# Shaping a minibinder against antitoxin HicB

We start with a 65-residue minibinder that lays its first helix and third strand against a largely helical patch of its target, the antitoxin HicB from Piscirickettsia salmonis.

Target: MELKLSYPAKFEEDNEVGGYVVSFRDLPNIFTDGETIEEAMYNARDVLNLLLTEMIADKHTITEPSDIRKSEILIPVSPQVAAPILLHKLRELREYSLAQVARRLNVPYQNYQQIEKGENLTLKRFERAAEAMGARVEIILRFDDEDSIDLASA

Starting design: MTKEEWEELDEFLEEANKEASKELKAGKKINGIELEKEFPSKRVRVPIYYDEEDGEVKVNYEEIN

A model of the two together, with the target as the first chain:
Amino acid sequence: MELKLSYPAKFEEDNEVGGYVVSFRDLPNIFTDGETIEEAMYNARDVLNLLLTEMIADKHTITEPSDIRKSEILIPVSPQVAAPILLHKLRELREYSLAQVARRLNVPYQNYQQIEKGENLTLKRFERAAEAMGARVEIILRFDDEDSIDLASA
Amino acid sequence: MTKEEWEELDEFLEEANKEASKELKAGKKINGIELEKEFPSKRVRVPIYYDEEDGEVKVNYEEIN
Repeated sequence: MELKLSYPAKFEEDNEVGGYVVSFRDLPNIFTDGETIEEAMYNARDVLNLLLTEMIADKHTITEPSDIRKSEILIPVSPQVAAPILLHKLRELREYSLAQVARRLNVPYQNYQQIEKGENLTLKRFERAAEAMGARVEIILRFDDEDSIDLASA
Repeated sequence: MTKEEWEELDEFLEEANKEASKELKAGKKINGIELEKEFPSKRVRVPIYYDEEDGEVKVNYEEIN
């Protein structure tokens, strides 16, 4: 089983003024746009990260991403925003309390609670927290085709 | 402990931290304070201290019989 955080976004061409309008089915109050597809994708990622950061800070329940539909593009959440959300999801799946995870990490209650609020999170702390809940972390870099690297030629 | 008891402990720890932090700001002593929370099957000890490195109050817990 894998946990990752990406939200499907619908890109619609604006035939009257040009460019693209972007919306998220799972987050219906977010809209953005761009003059090009590249700009619209950048703005979509930016607004998604901003909203999710705000929801974490306000302790709102974060809506699960839906399965992608035809004509949608998956917008990945930036790692620093996704990490506390994924730890929270993992903890819910394991049915652990915050206190239980803090004990498994051998840290004070606040230290783990702050991690799930996105405070003072490092790659090391993220990996330790995931491992304390029985998960392994894999880091994947995805490249645009223009700059592809063929590592097998070495 | 049950899932509900663990959730109750989370709430207790959060409240203990808030109260101790409030008392620290009011100039009261908080080092050496230990609270206790009792559940049907066990007791939980909650030491409270000021963490000088992080500049804030911390709480911990220990299950006891």

From the binder's helix, Trp6 rests on target Gln100, Asp10 hydrogen-bonds to the backbone of target Leu98 and Ala99, and Leu13 lies against target Tyr109. From its strand, Val59 pairs backbone to backbone with that same tyrosine, while Tyr61 sits against target Ala99 and Arg103.

All the structures and binding effects here are computed by a model, not measured. Each round makes substitutions in the best design so far, which we'll call the parent.

## The helix and strand around target Tyr109

We begin with L13D and N17Q, and predicted binding is far weaker. Neither the leucine's packing on target Tyr109 nor the asparagine's on Gln110 can be followed into the variant, which has no reliable pose. A charge against an aromatic ring is a plausible cost, though the two changes aren't separated.

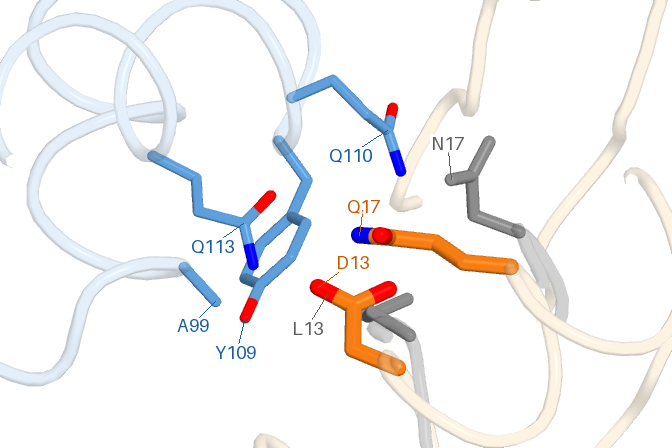
L13D and N17Q overlaid on the parent's pose, with old side chains gray, new ones orange, and target residues, including Tyr109 and Gln110, blue. Only one of the repeated predictions is pictured each time, with dashes for its possible hydrogen bonds; some don't hold up in repeat predictions, and the text doesn't count them.

Round two, N60M, ranks worse. Methionine settles onto target Val107 and Pro108, which asparagine only brushed, and binder Leu9 gains packing on target Ala99. But binder Tyr61 loses its hydrogen bonds to target Ala99 and Arg103, and binder Glu14 its salt bridge to target Lys59. Those losses may outweigh the gains.

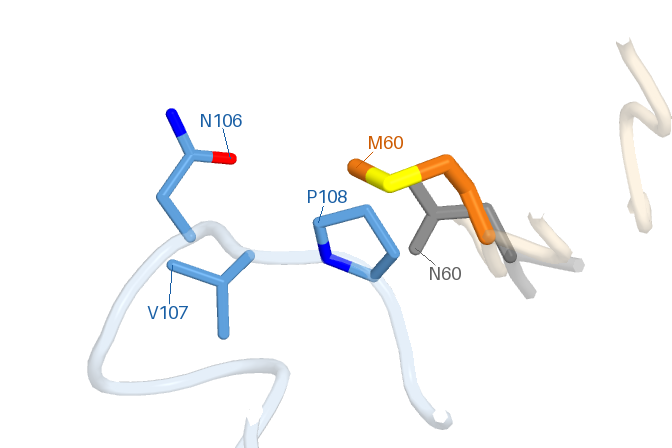
N60M beside target Asn106, Val107 and Pro108.

Next, D10Q is predicted to weaken binding greatly, leaving the binder's placement uncertain. Aspartate bonded to the target backbone at Leu98 and Ala99, where a helix begins. A short, negative side chain suits the exposed amides at such a spot, and the longer, neutral glutamine probably caps them poorly.

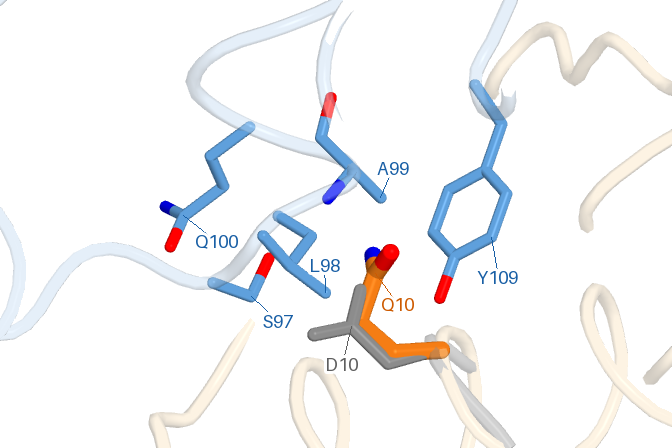
D10Q on the parent's pose, near target Leu98, Ala99 and Tyr109.

Round four combines L13V, E14K, N17A and E62L, and ranks far worse. It trims the side chains touching target Tyr109 and Gln110, reverses the charge facing Lys59, and removes an acid near Arg103. With no dependable pose, we can't apportion the damage.

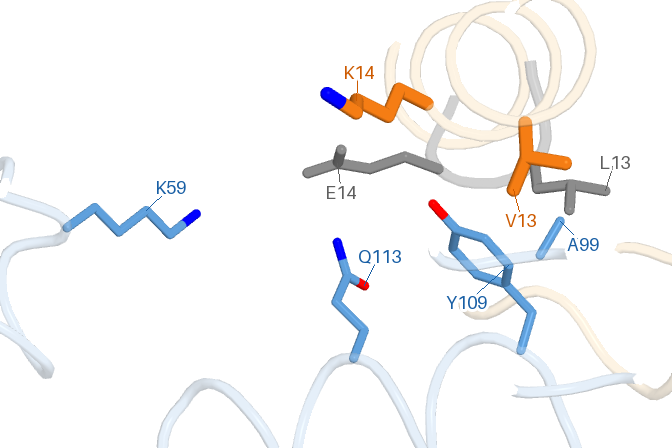
L13V and E14K with target Lys59, Tyr109 and Gln113.

With D54Q and N60L, the modelled interaction gets much weaker. The original residues only graze the target, at Asn111 and at Val107 and Pro108 respectively, so their contacts don't explain why the variant finds no convincing placement.

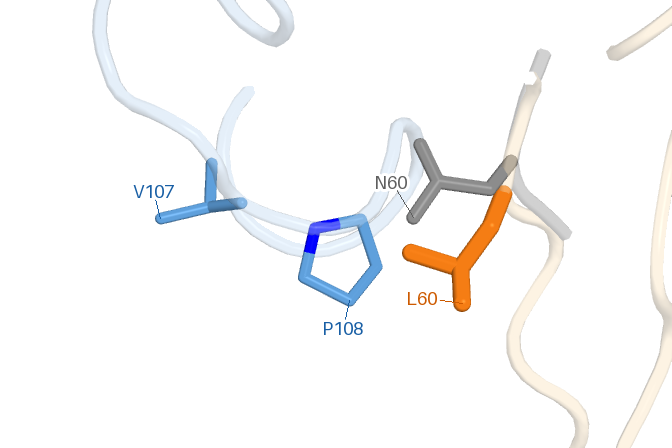
N60L next to target Val107 and Pro108.

D10G, Y49T, E56N and E62K together underperform badly in silico, and no trustworthy complex emerges. Glycine cannot supply the aspartate's helix cap, and shortening binder Glu56 may break its hydrogen bond to target Gln114. The other two positions had only marginal contact.

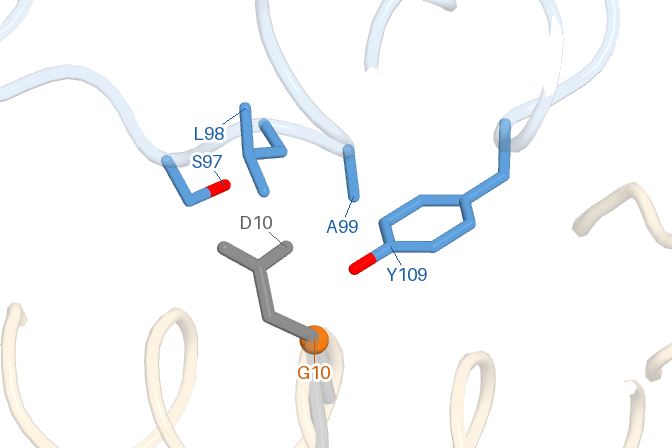
D10G on the parent's pose, with target Ser97, Leu98 and Ala99.

Round seven brings L9R, D10E, Y49Q and E56M, and predicted binding is again far weaker, with the pose unresolved. Glutamate keeps the charge at binder position 10 but may be too long for the cap. The bulky arginine, or losing the acid facing target Gln114, could matter as much.

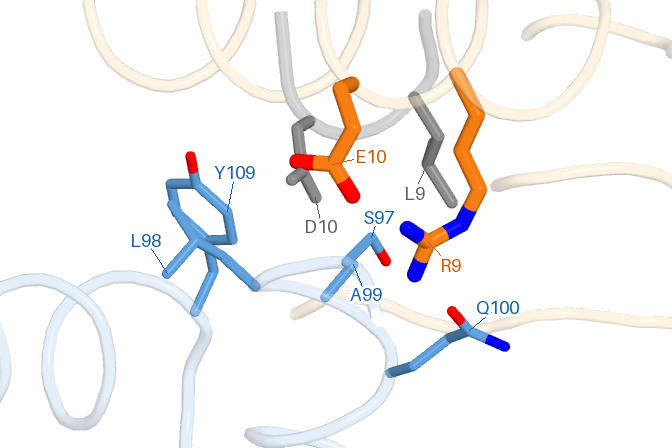
L9R and D10E on the parent's pose, near target Leu98, Ala99 and Gln100.

L9F on its own ranks far worse. Leucine just skims target Ala99, and the variant can't be placed with confidence. Perhaps the rigid ring has too little room there.

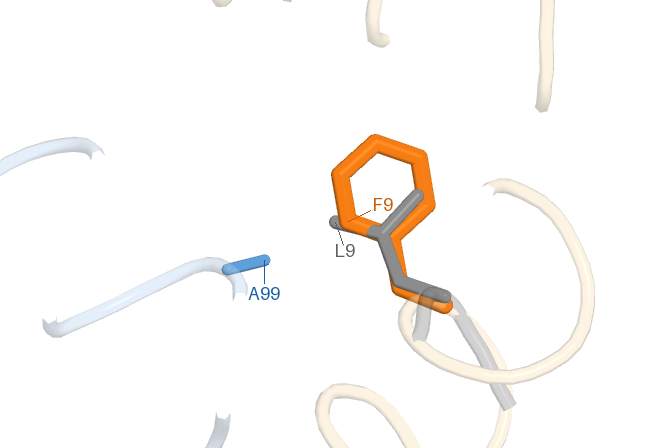
L9F beside target Ala99.

Going smaller, L9A is predicted to weaken binding too, though less drastically. Alanine still skims target Ala99, and binder Lys3 gains a salt bridge to target Glu95. However, binder Glu14 loses its salt bridge, and Asp10 and Tyr61 each lose a hydrogen bond. Leucine's size may help seat the helix.

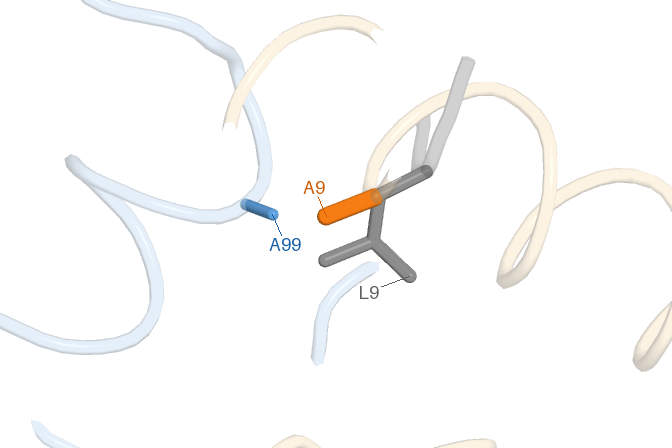
L9A beside target Ala99.

Round ten pairs N17Y with V57P, and the modelled interaction gets stronger. Tyrosine keeps the asparagine's packing on target Gln110, while proline gives up the valine's faint contact there. Binder Glu14 trades its salt bridge for a hydrogen bond to target Tyr109, as binder Asp10 loses its own bond to that residue. A broader ring or a stiffer strand might be responsible, and both substitutions go into the new parent.

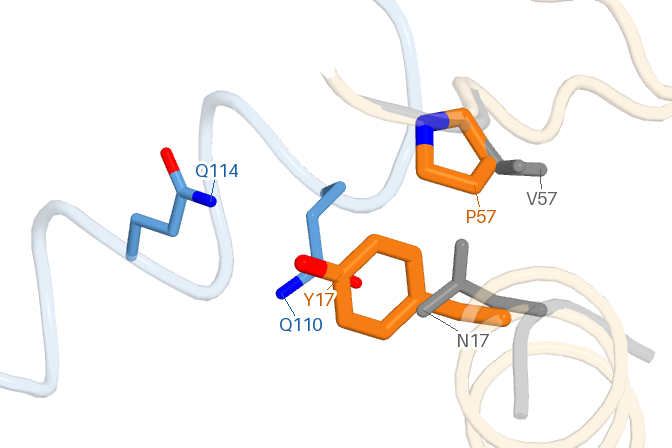
N17Y and V57P with target Gln110 and Gln114.

## The patches at target Gln100 and Pro108

W6H ranks far worse than this parent. Tryptophan covered target Ala99 and Gln100, whereas histidine touches only Gln100, adding a hydrogen bond to it. Binder Glu14 gains a bond to target Gln113, and binder Tyr61 loses one to target Arg103. The new polar contacts apparently don't make up for leaving Ala99 less covered.

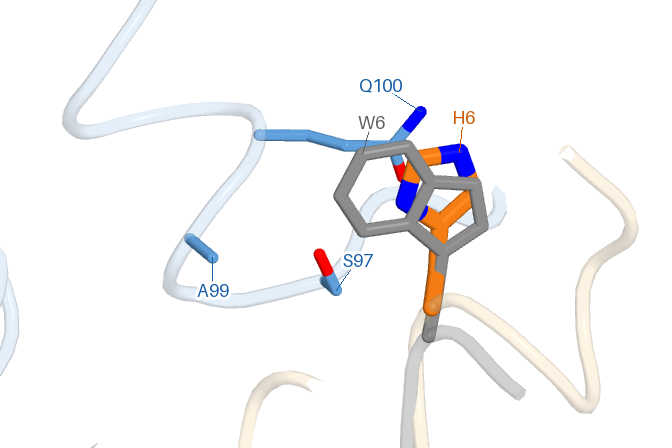
W6H near target Ser97, Ala99 and Gln100.

Round twelve makes W6G, V59I, N60M and Y61W, and outperforms the parent in silico. Glycine gives up the ring's packing but makes a backbone hydrogen bond to target Ser97, while binder Met1 and Leu9 take over target Gln100 and Ala99. On the binder's strand, Ile59 keeps the pairing with target Tyr109 and adds a backbone bond to Gln110. Met60 extends its position's packing from target Pro108 to Val107, and Trp61 holds target Ala99 and Arg103, though without the tyrosine's backbone bond to the arginine.

Notice that N60M ranked worse alone, and that the ring at position 6 now seems dispensable, perhaps because other residues cover its patch. We can't credit any one substitution, and all four carry forward.

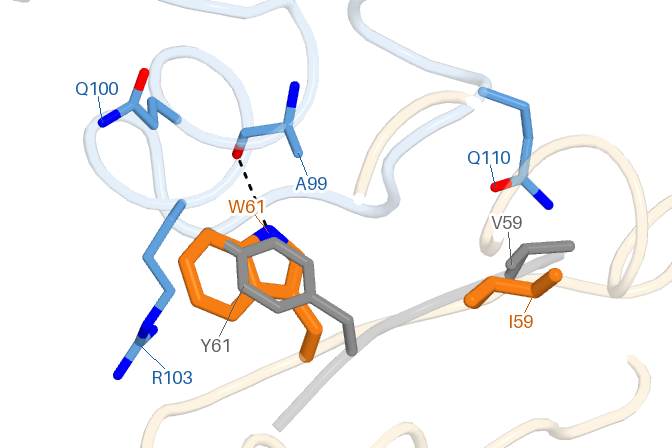
Y61W and V59I with target Ala99, Arg103 and Gln110.

With K58Y, predicted binding is weaker. Tyrosine still lies on target Pro108 but lacks the lysine's hydrogen bond to Asn111, and binder Met1 loses its backbone bond to target Gln100. A flexible hydrogen-bond donor seems to suit this spot better than a ring.

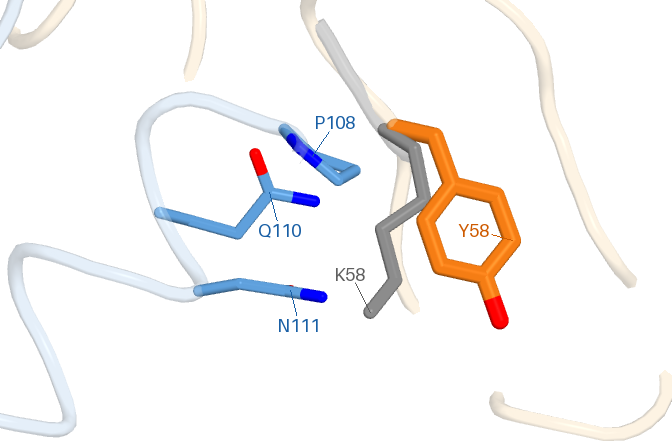
K58Y among target Pro108, Gln110 and Asn111.

D10N with M60R makes the modelled interaction much weaker. Arginine preserves the methionine's packing and adds hydrogen bonds to target Asn106. Asparagine keeps the bond to target Ala99 but lets go of Leu98, and binder Gly6 loses its bond to target Ser97. Given D10Q, the missing charge is a likely cause, although arginine may contribute.

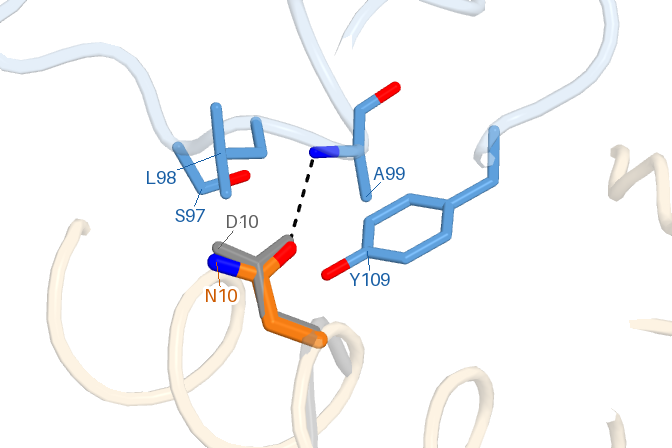
D10N with target Ser97, Leu98, Ala99 and Tyr109.

## The rim of the interface and the scaffold behind it

P47E is predicted to strengthen binding, and it joins the parent. Neither proline nor glutamate makes lasting contact with the target, so the contacts offer no explanation. The position is in the binder's second strand, where replacing proline restores a backbone amide and might steady the sheet.

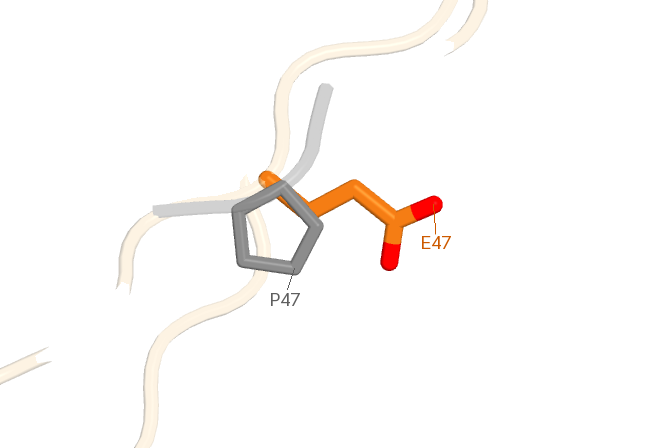
P47E, with no target residue near enough to draw.

E7K leaves predicted binding about the same, so the parent keeps its glutamate. Either side chain on this helix only grazes target Ser97, which may be why reversing the charge matters little.

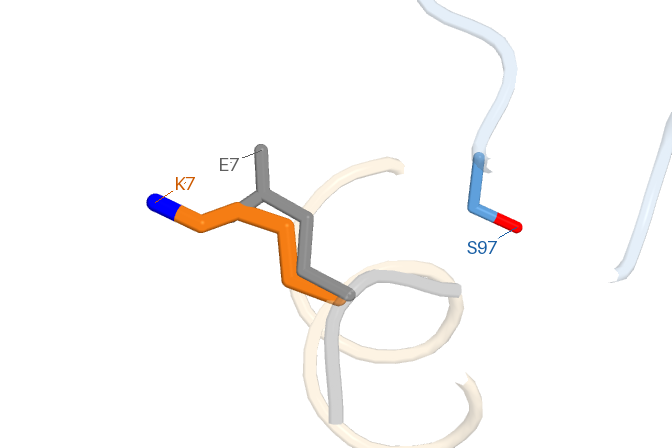
E7K beside target Ser97.

Round seventeen, K29N, ranks about level with the parent and isn't kept. This binder loop position has no stable contact with HicB before or after.

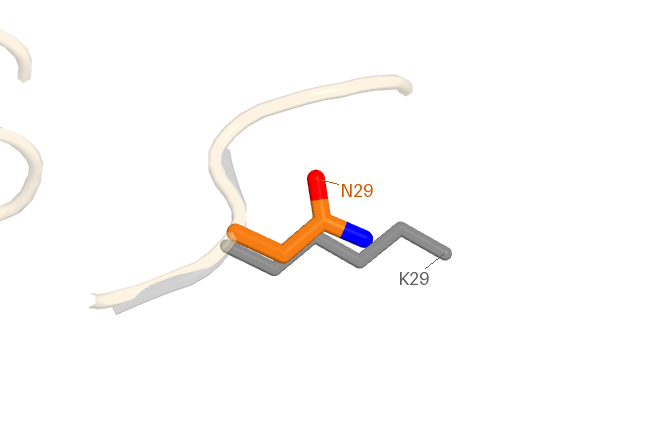
K29N, with no target residue in drawing range.

E34V makes no appreciable difference in silico, and the parent stands. An acid becomes a hydrophobic residue in the binder's first strand, but neither engages the target.

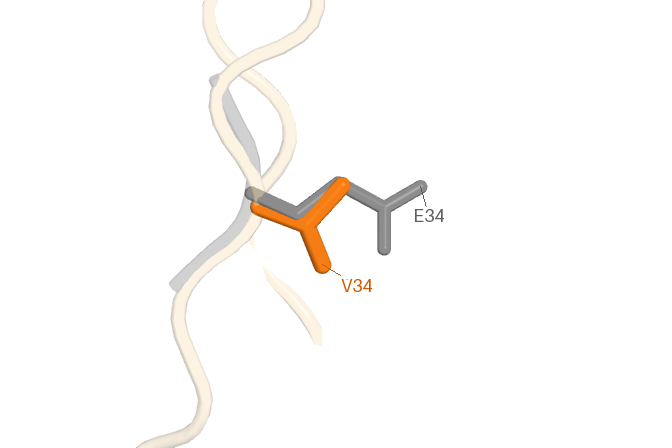
E34V, with no target residue close enough to show.

L24H underperforms the parent in silico. Neither residue at this helix position holds a contact with the target, yet binder Lys58 loses its packing on target Gln110. The effect is presumably indirect, perhaps through disturbed packing within the binder.

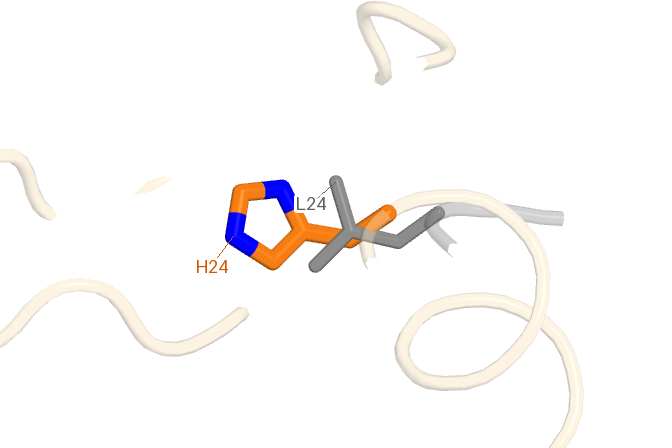
L24H, with no target residue near enough to appear.

## The interface as a whole

The best design is the one from round fifteen, carrying W6G, N17Y, P47E, V57P, V59I, N60M and Y61W. It ranks far better than the start, and its interface is predicted with confidence.

Final design: MTKEEGEELDEFLEEAYKEASKELKAGKKINGIELEKEFPSKRVRVEIYYDEEDGEPKIMWEEIN

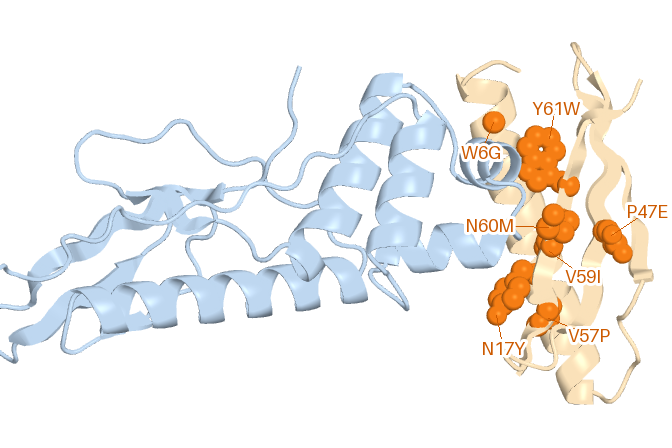
The final complex, with the target pale blue, the binder pale orange and side chains that differ from the start as orange spheres.

So what does HicB want from a binder? The predictions favor an aspartate at binder position 10, capping the target helix at Leu98 and Ala99. Every variant that replaces it ranks far worse, although only D10Q tests that alone. Nearby, they favor a medium-sized hydrophobic residue, Leu9, against target Ala99. The best design also sets Leu13 on target Tyr109, uses Glu14 to hydrogen-bond with target Tyr109 and Gln113, and lays the ring of Tyr17 on target Gln110.

Along the binder's strand, the favored arrangement has backbone pairing from Ile59 to target Tyr109, polar Glu56 and Lys58 reaching target Gln114 and Asn111, Met60 across the target loop from Asn106 to Pro108, and aromatic Trp61 against target Ala99 and Arg103. The support for Gly6, Ile59, Met60 and Trp61 comes only as a group, and for Tyr17 and Pro57 only as a pair.

The predictions argue against a much larger or smaller residue at binder position 9, a lone change to histidine at 6 or 24, tyrosine at 58, and proline at 47. They also argue against judging a substitution by the contacts it adds, without asking what the rest of the interface gives up.